# A helical minibinder for ribosomal protein L30P

The target was ribosomal protein L30P (rpmD) from Nitrososphaerota: MMSAFIVVNLRGTINQNSSVKTTLAHLHLESRFRATIIPDTPISKGMLQTVKNHVAWTNADSSIIESLITTRGEKSNSIKYDANLAKEDGYTNITDLAKALSEAKINLSSISNLKPSFRLSPPKGGFRKSTRRMYAQGGTLGYNPDLPKLISNMI

The starting binder had 68 residues: QFSRRRKENLRENLRYVRRKLERSGRRDSRSLLRRVERLYDRAIRTESESDLEELYSIMFRVDQRVTQ

Backbone model:
């Protein structure tokens, strides 16, 4: 069974070279506080290594994915994703869609009525850890198992 | 210039993509794999970040489109 990563851009465009810029564009993470979901594969890991100084990521379960879709999912600007759109996309409800995404049975980019990224708010209360340092060094960037808690303050 | 570790990762990435395309049964698998392999060879030869980015872009697209 495969799993998924949830990925958040925490730094925007600061100090990005052309490879980082292009890679963020392919991930639909061109702006600060954008989030996406990608499968946990060797190719995704390589993409994340290119952008590791701009994003945070972790393995995501269906509950955080469901919360993300429910609060921030959009079909287009000003059209919120809902259960009816999930049915049009072939899922009984958002819960079942989130489960399929968490197991990498479907890719976010393949869902016709759902934009392939989510616009998040800055975290309530601000950041407690640096957005310039890796998680392993006391910051927020890179693989970050505390990312779901941070995301819960941004939705 | 690519490090030894990066070159090893690229070989494993190519093996993963090849395996995925071969298992997919897609009619365009052979042509897609040929494109990936050409970009891999170019990236290894030039060791440039732009060729590396182009290679990852096509591998990511294949990885996204072939979900098995």

The binder's first and third helices faced a largely helical site on the target, with nonpolar groups at Leu27, Pro42, Ile43 and Met47 and polar ones at Ser19, Thr22, His26, Thr41 and Asn107. All structures and binding effects described here were computed, and none was measured. Each variant was built on the current lead, initially the starting design, and compared with it.

## Glu49 to Thr, Tyr56 to Phe, Phe60 to Leu and Gln64 to Thr

The binder's Glu49 grazed the target's Ser19, Tyr56 lay against Gly46 and Met47, and Phe60 rested on Leu27, Ile43 and Met47. Gln64 hydrogen-bonded to the target's Ser109 and, through a backbone group, Asn107. The replacements were predicted to weaken binding greatly. No reliable binding arrangement emerged, and no single change could be blamed.

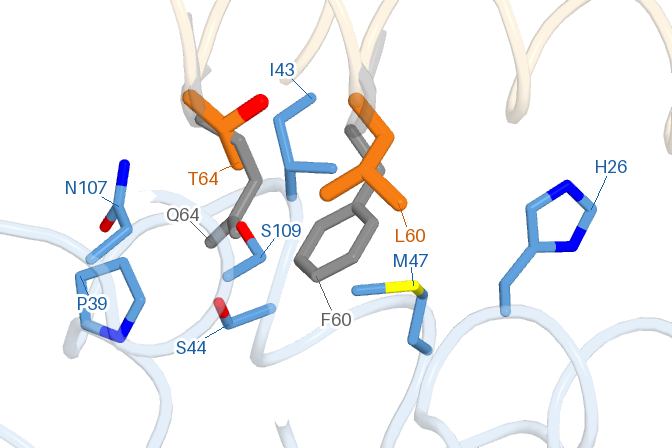
Phe60 to Leu and Gln64 to Thr near the target's Met47 and Asn107, with old side chains gray, new ones orange and target residues blue. In every panel, a dashed line is a polar contact in that particular model; the description keeps to bonds found in a majority of the models.

## Asn13 to Phe, Tyr16 to Asn, Phe60 to Leu and Gln64 to Asp

Alongside the contacts of Phe60 and Gln64, Asn13 touched the target's Ile43, and Tyr16 covered Thr41, Pro42 and Ile43. This variant probably bound much less strongly. Its placement was uncertain, perhaps because two broad aromatic contacts were removed together.

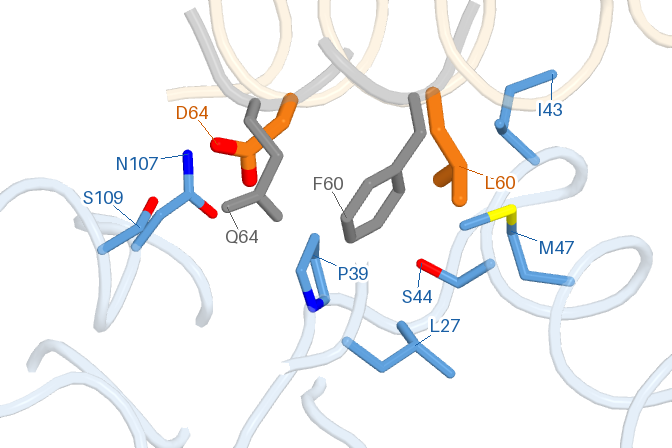
Phe60 to Leu and Gln64 to Asp, overlaid on the earlier pose near the target's Met47 and Asn107.

## Ser50 to Asp, Glu53 to Leu, Asp63 to Glu and Gln64 to Leu

The binder's Ser50 had no steady partner. Glu53 touched the target's Thr22, Asp63 hydrogen-bonded to Thr41 beside Ile43, and Gln64 bonded to Asn107 and Ser109. Next to the current lead, the variant was predicted to bind worse. Asp50 stayed free, Leu53 met the target's Ser19, and Glu63 kept aspartate's contacts. Leu64 touched Asn107 but lost both hydrogen bonds, a possible cost.

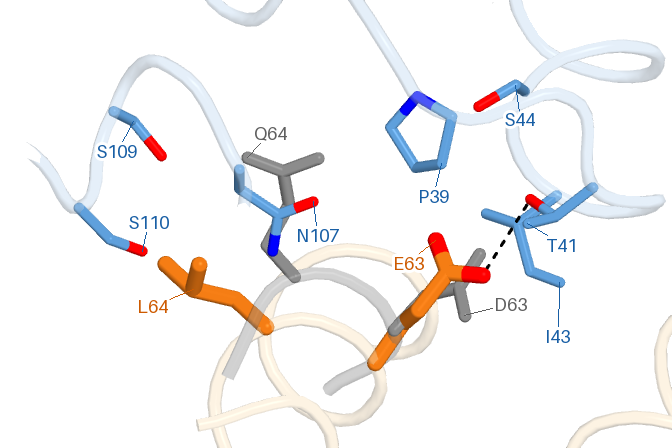
Asp63 to Glu and Gln64 to Leu near the target's Thr41 and Asn107.

## Glu49 to Trp

Glu49 only brushed the target's Ser19. The binder bearing tryptophan fell far short of the current lead in predicted binding. Trp49 packed against that serine, and the binder's Gln68 gained a hydrogen bond to the target's Ser110. These gains did not explain the decline, though a bulky ring may have suited this polar edge poorly.

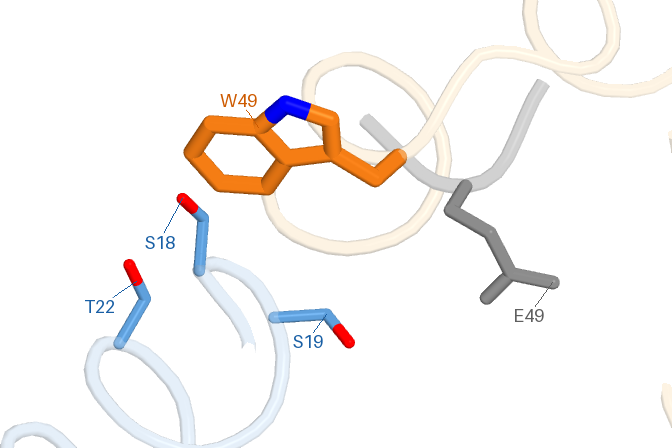
Glu49 to Trp beside the target's Ser18, Ser19 and Thr22.

## Glu49 to His, Glu53 to Asp, Met59 to Ile and Asp63 to Ser

Glu49 and Glu53 lay by the target's Ser19 and Thr22, while Met59 and Asp63 met Ile43, the aspartate also bonding to Thr41. The computed effect was much weaker binding, with no dependable pose. Shorter side chains at binder positions 53, 59 and 63 may have left their partners out of reach.

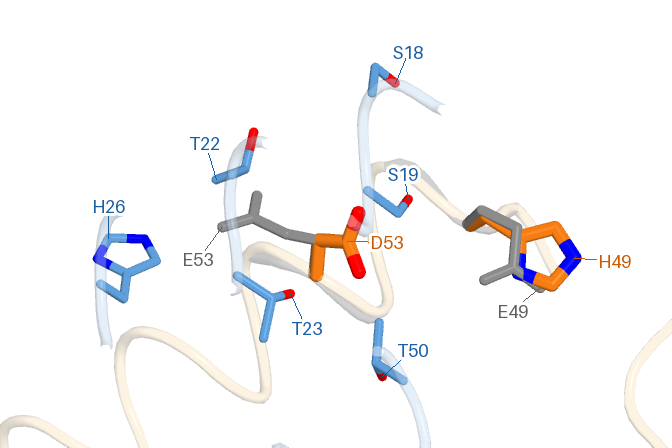
Glu53 to Asp and Glu49 to His, overlaid on the earlier pose near the target's Ser19 and Thr22.

## Asp63 to Glu

Asp63 hydrogen-bonded to the target's Thr41 and packed against it and Ile43. The glutamate variant probably bound much more strongly, and it became the current lead. Its partners were unchanged, so the contacts alone did not explain the gain. The extra methylene may have let the carboxylate reach the threonine with better geometry.

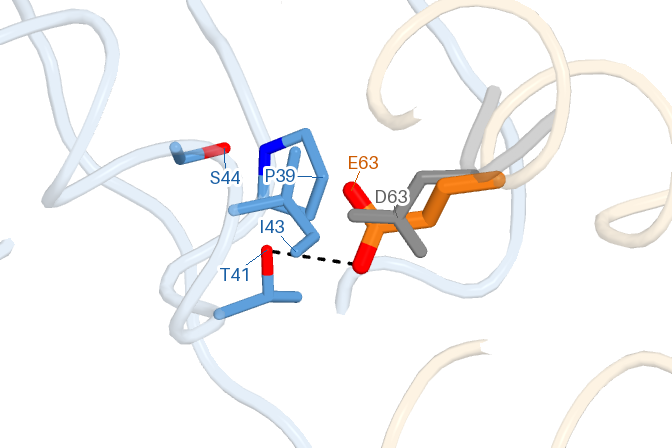
Asp63 to Glu beside the target's Thr41 and Ile43.

## Tyr16 to Leu, Glu49 to Ser, Tyr56 to Ser and Gln64 to Thr

In the new lead, Tyr16 covered the target's Thr41 to Ile43, Glu49 made a backbone hydrogen bond with Ser19, Tyr56 lay on Gly46, and Gln64 still bonded to Asn107 and Ser109. By comparison, the variant was predicted to bind far worse.

Leu16 and Ser56 only grazed the target, Ser49 had no steady partner, and Val17 lost the target's Ile43. Thr64 kept the backbone bond and touched the target's Pro39, but lost Ser109. Removing both tyrosine rings plausibly left too little surface buried.

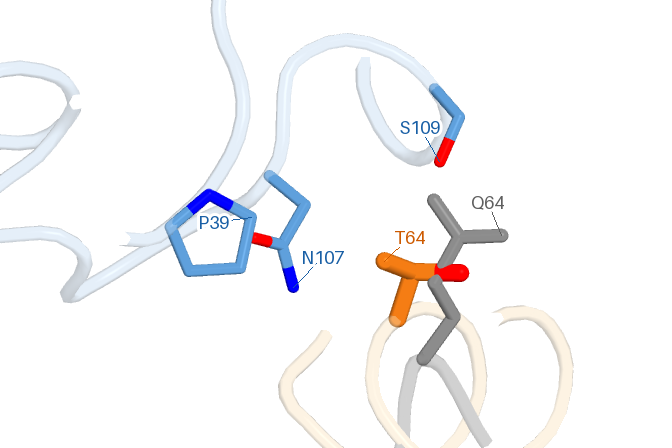
Gln64 to Thr near the target's Pro39, Asn107 and Ser109.

## Ser57 to Leu

Ser57 touched the target's His26 and hydrogen-bonded to it. The binder bearing leucine underperformed the current lead in the prediction. Leu57 packed against His26 and Met47, while Glu53 and Gln64 gained hydrogen bonds to the target's Ser19 and Asn107. In this setting, those additions apparently did not repay the lost histidine bond.

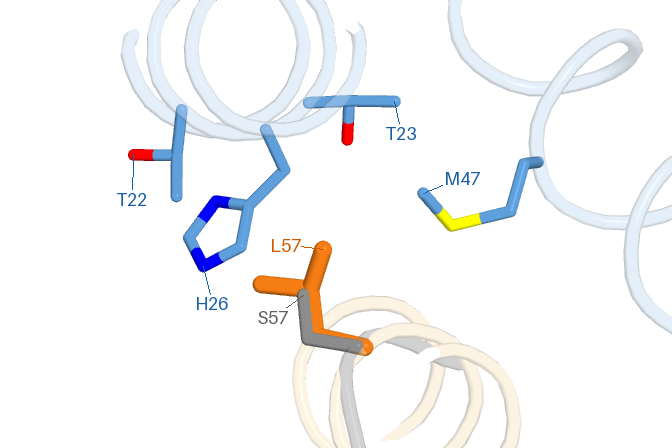
Ser57 to Leu near the target's His26 and Met47.

## Glu53 to Asp, Tyr56 to Phe, Met59 to Tyr and Thr67 to Phe

Glu53 touched the target's Ser19 and Thr22, Tyr56 met Gly46, Met59 met Ile43, and Thr67 met Asn107. Replacing them was predicted to weaken binding sharply. No trustworthy complex resulted; the new rings at binder positions 59 and 67 may have crowded the interface.

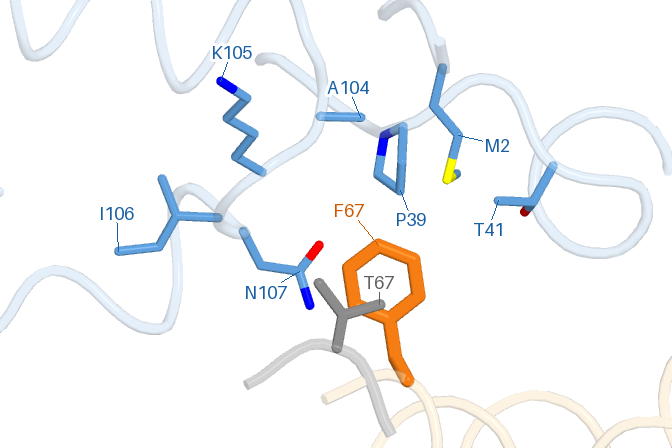
Thr67 to Phe near the target's Met2, Ala104 and Asn107.

## Gln64 to Leu

Gln64 lay against the target's Asn107 and hydrogen-bonded with it and Ser109. The leucine variant probably bound far less strongly. Leu64 kept only the packing against Asn107, suggesting a cost for surrendering polar bonds without gaining a nonpolar partner.

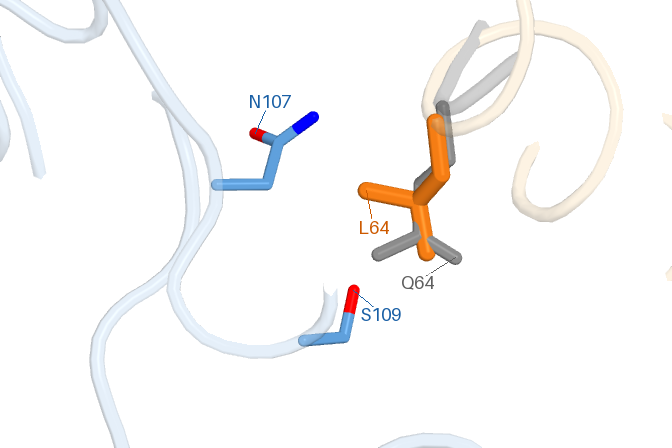
Gln64 to Leu beside the target's Asn107 and Ser109.

## Val17 to Leu, Glu53 to Ala, Ser57 to Leu and Gln64 to Leu

Val17 touched the target's Ile43 and Glu53 touched Ser19 and Thr22, while Ser57 and Gln64 held their hydrogen bonds to His26, Asn107 and Ser109. Next to the current lead, this variant was predicted to bind better, and all four replacements were carried forward.

Leu17 stayed on the target's Ile43, Ala53 met Thr50, and Leu57 lay against Thr22 and His26. Leu64 now reached Pro39 and retained the backbone bond with Asn107. The binder's Asn13 moved from Ile43 to Pro42, and Phe60 also left Ile43.

Leu57 and Leu64 had each been unfavorable alone. The combination may have reseated the helices so that both packed differently, but no one replacement could take the credit.

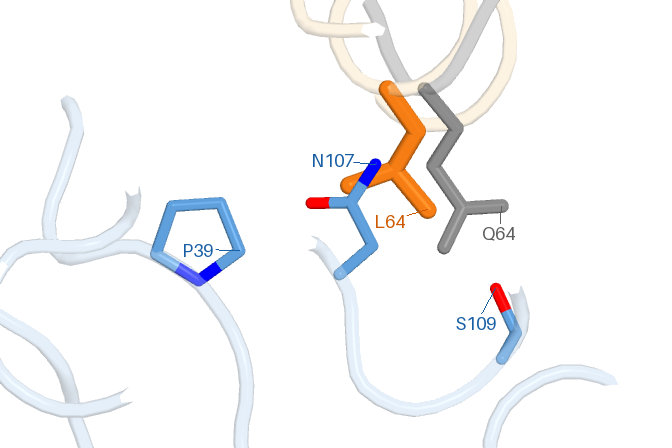
Gln64 to Leu near the target's Pro39, Asn107 and Ser109.

## Leu10 to Ala

Leu10 had no steady contact with the target. The binder bearing alanine performed like the current lead in the prediction and was not retained. Ala10 also stayed clear, which probably explained the tolerance. Asn13 gained packing on the target's Ile43 and hydrogen bonds to its backbone at Pro42 and Ile43, while Ala53 lost Thr50, with no evident net effect.

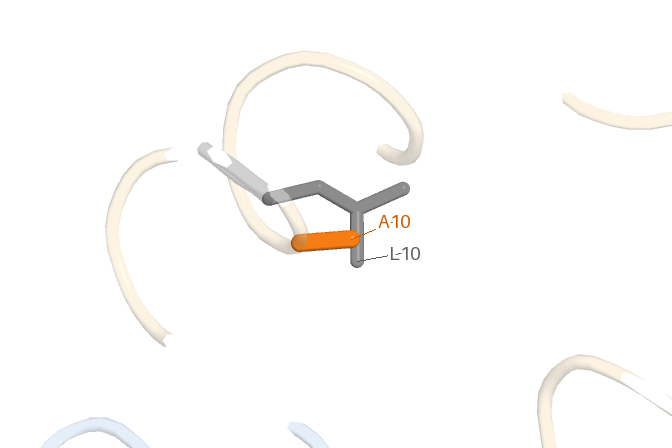
Leu10 to Ala, with no target residue close enough to draw.

## Asn13 to Leu, Leu17 to Tyr, Ser50 to Trp and Phe60 to Glu

Asn13 touched the target's Pro42, Leu17 touched Ile43, and Ser50 skimmed Ser19. Phe60 now sat against the target's Leu27, Ile38 and Met47. The modelled effect was a large loss of binding, and the pose was unresolved. A carboxylate in that nonpolar patch would be costly to bury, though the other replacements may also have mattered.

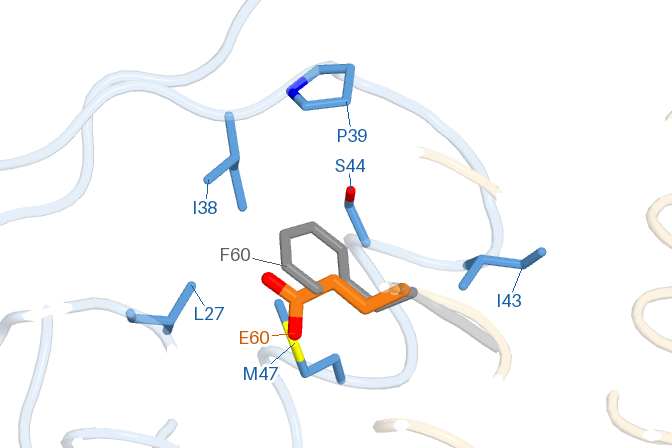
Phe60 to Glu, overlaid on the earlier pose near the target's Leu27, Ile38 and Met47.

## Leu17 to Met, Tyr56 to Lys, Phe60 to His and Leu64 to Ala

Leu17 met the target's Ile43, Tyr56 covered Gly46 and Met47, Phe60 occupied the nonpolar patch, and Leu64 met Pro39 and Asn107. This variant probably bound much less strongly.

Met17 kept its partner. Lys56 hydrogen-bonded to the target's Thr50 and Gly46 backbone but lost Met47; His60 bonded to His26 but lost Leu27 and Ile38. Ala64 retained only the backbone bond. The new polar interactions seemed a poor exchange for nonpolar packing.

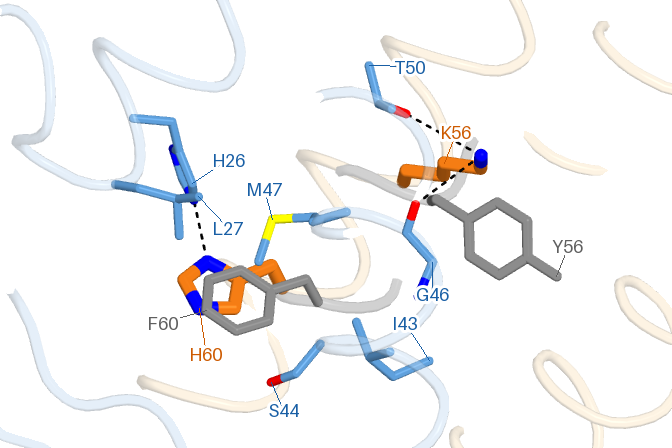
Phe60 to His and Tyr56 to Lys near the target's His26, Gly46, Met47 and Thr50.

## Gln1 to Met

Gln1, at the binder's amino terminus, had no lasting target contact. The methionine variant was predicted to bind about as well as the current lead, which stood. Met1 likewise found no partner, consistent with a position outside the interface.

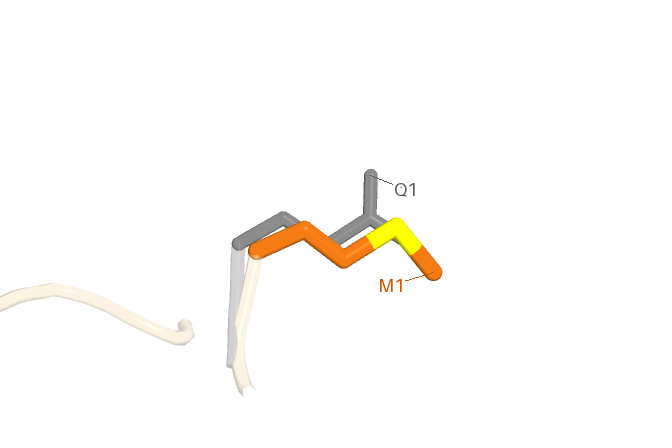
Gln1 to Met, with no target residue within drawing range.

## Leu14 to Phe

Leu14, in the binder's first helix, did not engage the target steadily. The binder bearing phenylalanine matched the current lead in predicted binding without displacing it. Phe14 also remained off the interface, and a new contact between Phe60 and the target's Ser44 apparently added little.

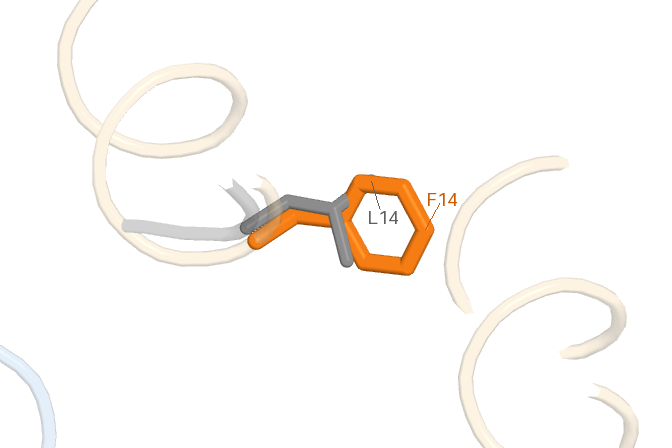
Leu14 to Phe, with no target residue near enough to show.

## Leu17 to Ala, Phe60 to Val, Arg61 to Ile and Glu63 to Arg

Leu17 touched the target's Ile43, Phe60 covered Leu27, Ile38 and Met47, Arg61 lay against His26, and Glu63 bonded to Thr41. The replacements were predicted to weaken binding severely, and no credible pose was found. Shrinking two nonpolar side chains while reversing the charge at binder position 63 probably disturbed several supports at once.

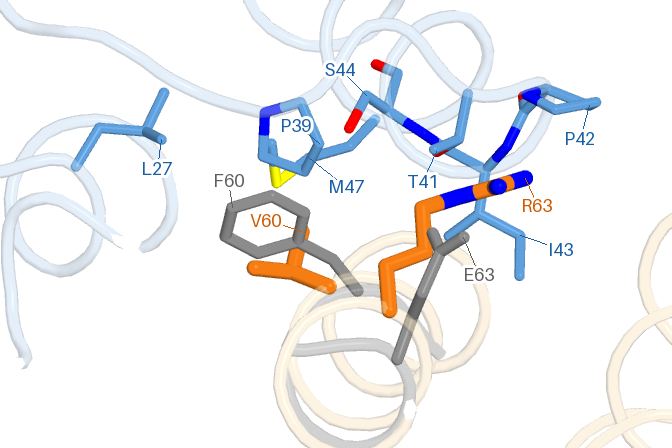
Phe60 to Val and Glu63 to Arg, overlaid on the earlier pose near the target's Thr41, Ile43 and Met47.

## Glu8 to Arg, Asn13 to Ala, Leu17 to Ile and Arg61 to Leu

Glu8 had no steady partner, while Asn13, Leu17 and Arg61 touched the target's Pro42, Ile43 and His26, respectively. The variant probably bound about as strongly, and the current lead was kept.

Each new residue preserved that pattern, suggesting that modest nonpolar contact sufficed there. Elsewhere, Glu12, Tyr16 and Tyr56 gained the target's Pro42, Thr41 and Ile43, whereas Ala53 lost Thr50 and Leu64 lost Pro39 and its backbone bond. These shifts may have offset one another.

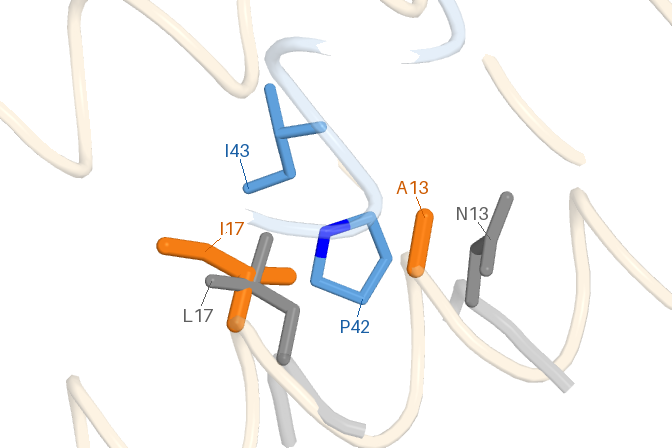
Asn13 to Ala and Leu17 to Ile beside the target's Pro42 and Ile43.

## What the predictions favored

The best design combined Asp63 to Glu with Val17 to Leu, Glu53 to Ala, Ser57 to Leu and Gln64 to Leu. It had a confidently modelled interface and was predicted to bind far better than the starting design.

Its sequence was: QFSRRRKENLRENLRYLRRKLERSGRRDSRSLLRRVERLYDRAIRTESESDLAELYLIMFRVELRVTQ

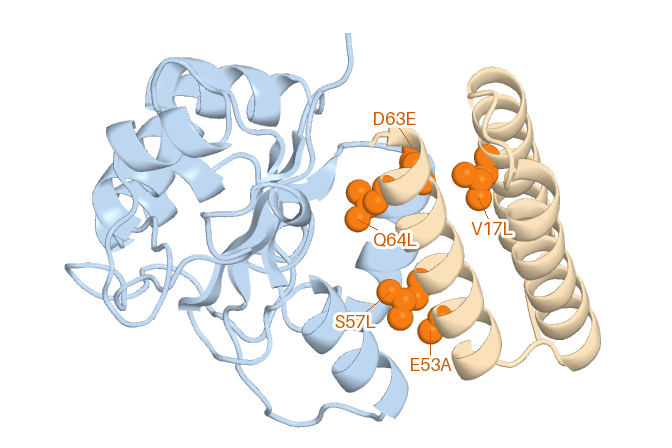
The final complex, with the target pale blue, the binder pale orange and side chains that differ from the start as orange spheres.

The predictions favored a nonpolar center with a well-placed polar anchor. Glutamate at binder position 63, bonded to the target's Thr41, gave the only gain traceable to one replacement. Phe60 covered the target's Leu27, Ile38 and Met47, Tyr56 covered Gly46 and Met47, and Tyr16, Leu17 and Met59 gathered around Ile43. Every variant that replaced one of those three aromatic residues fared far worse, although always with other changes present.

Small Ala53 and aliphatic Leu57 and Leu64 were favored as a set with Leu17; without that set, hydrogen-bonding serine and glutamine were preferred to leucine at 57 and 64. Binder positions 1, 8, 10, 13, 14 and 61 tolerated some variation. The predictions argued against tryptophan at 49 and, less directly, against shrinking the central aromatic residues or trading their packing for polar or charged groups.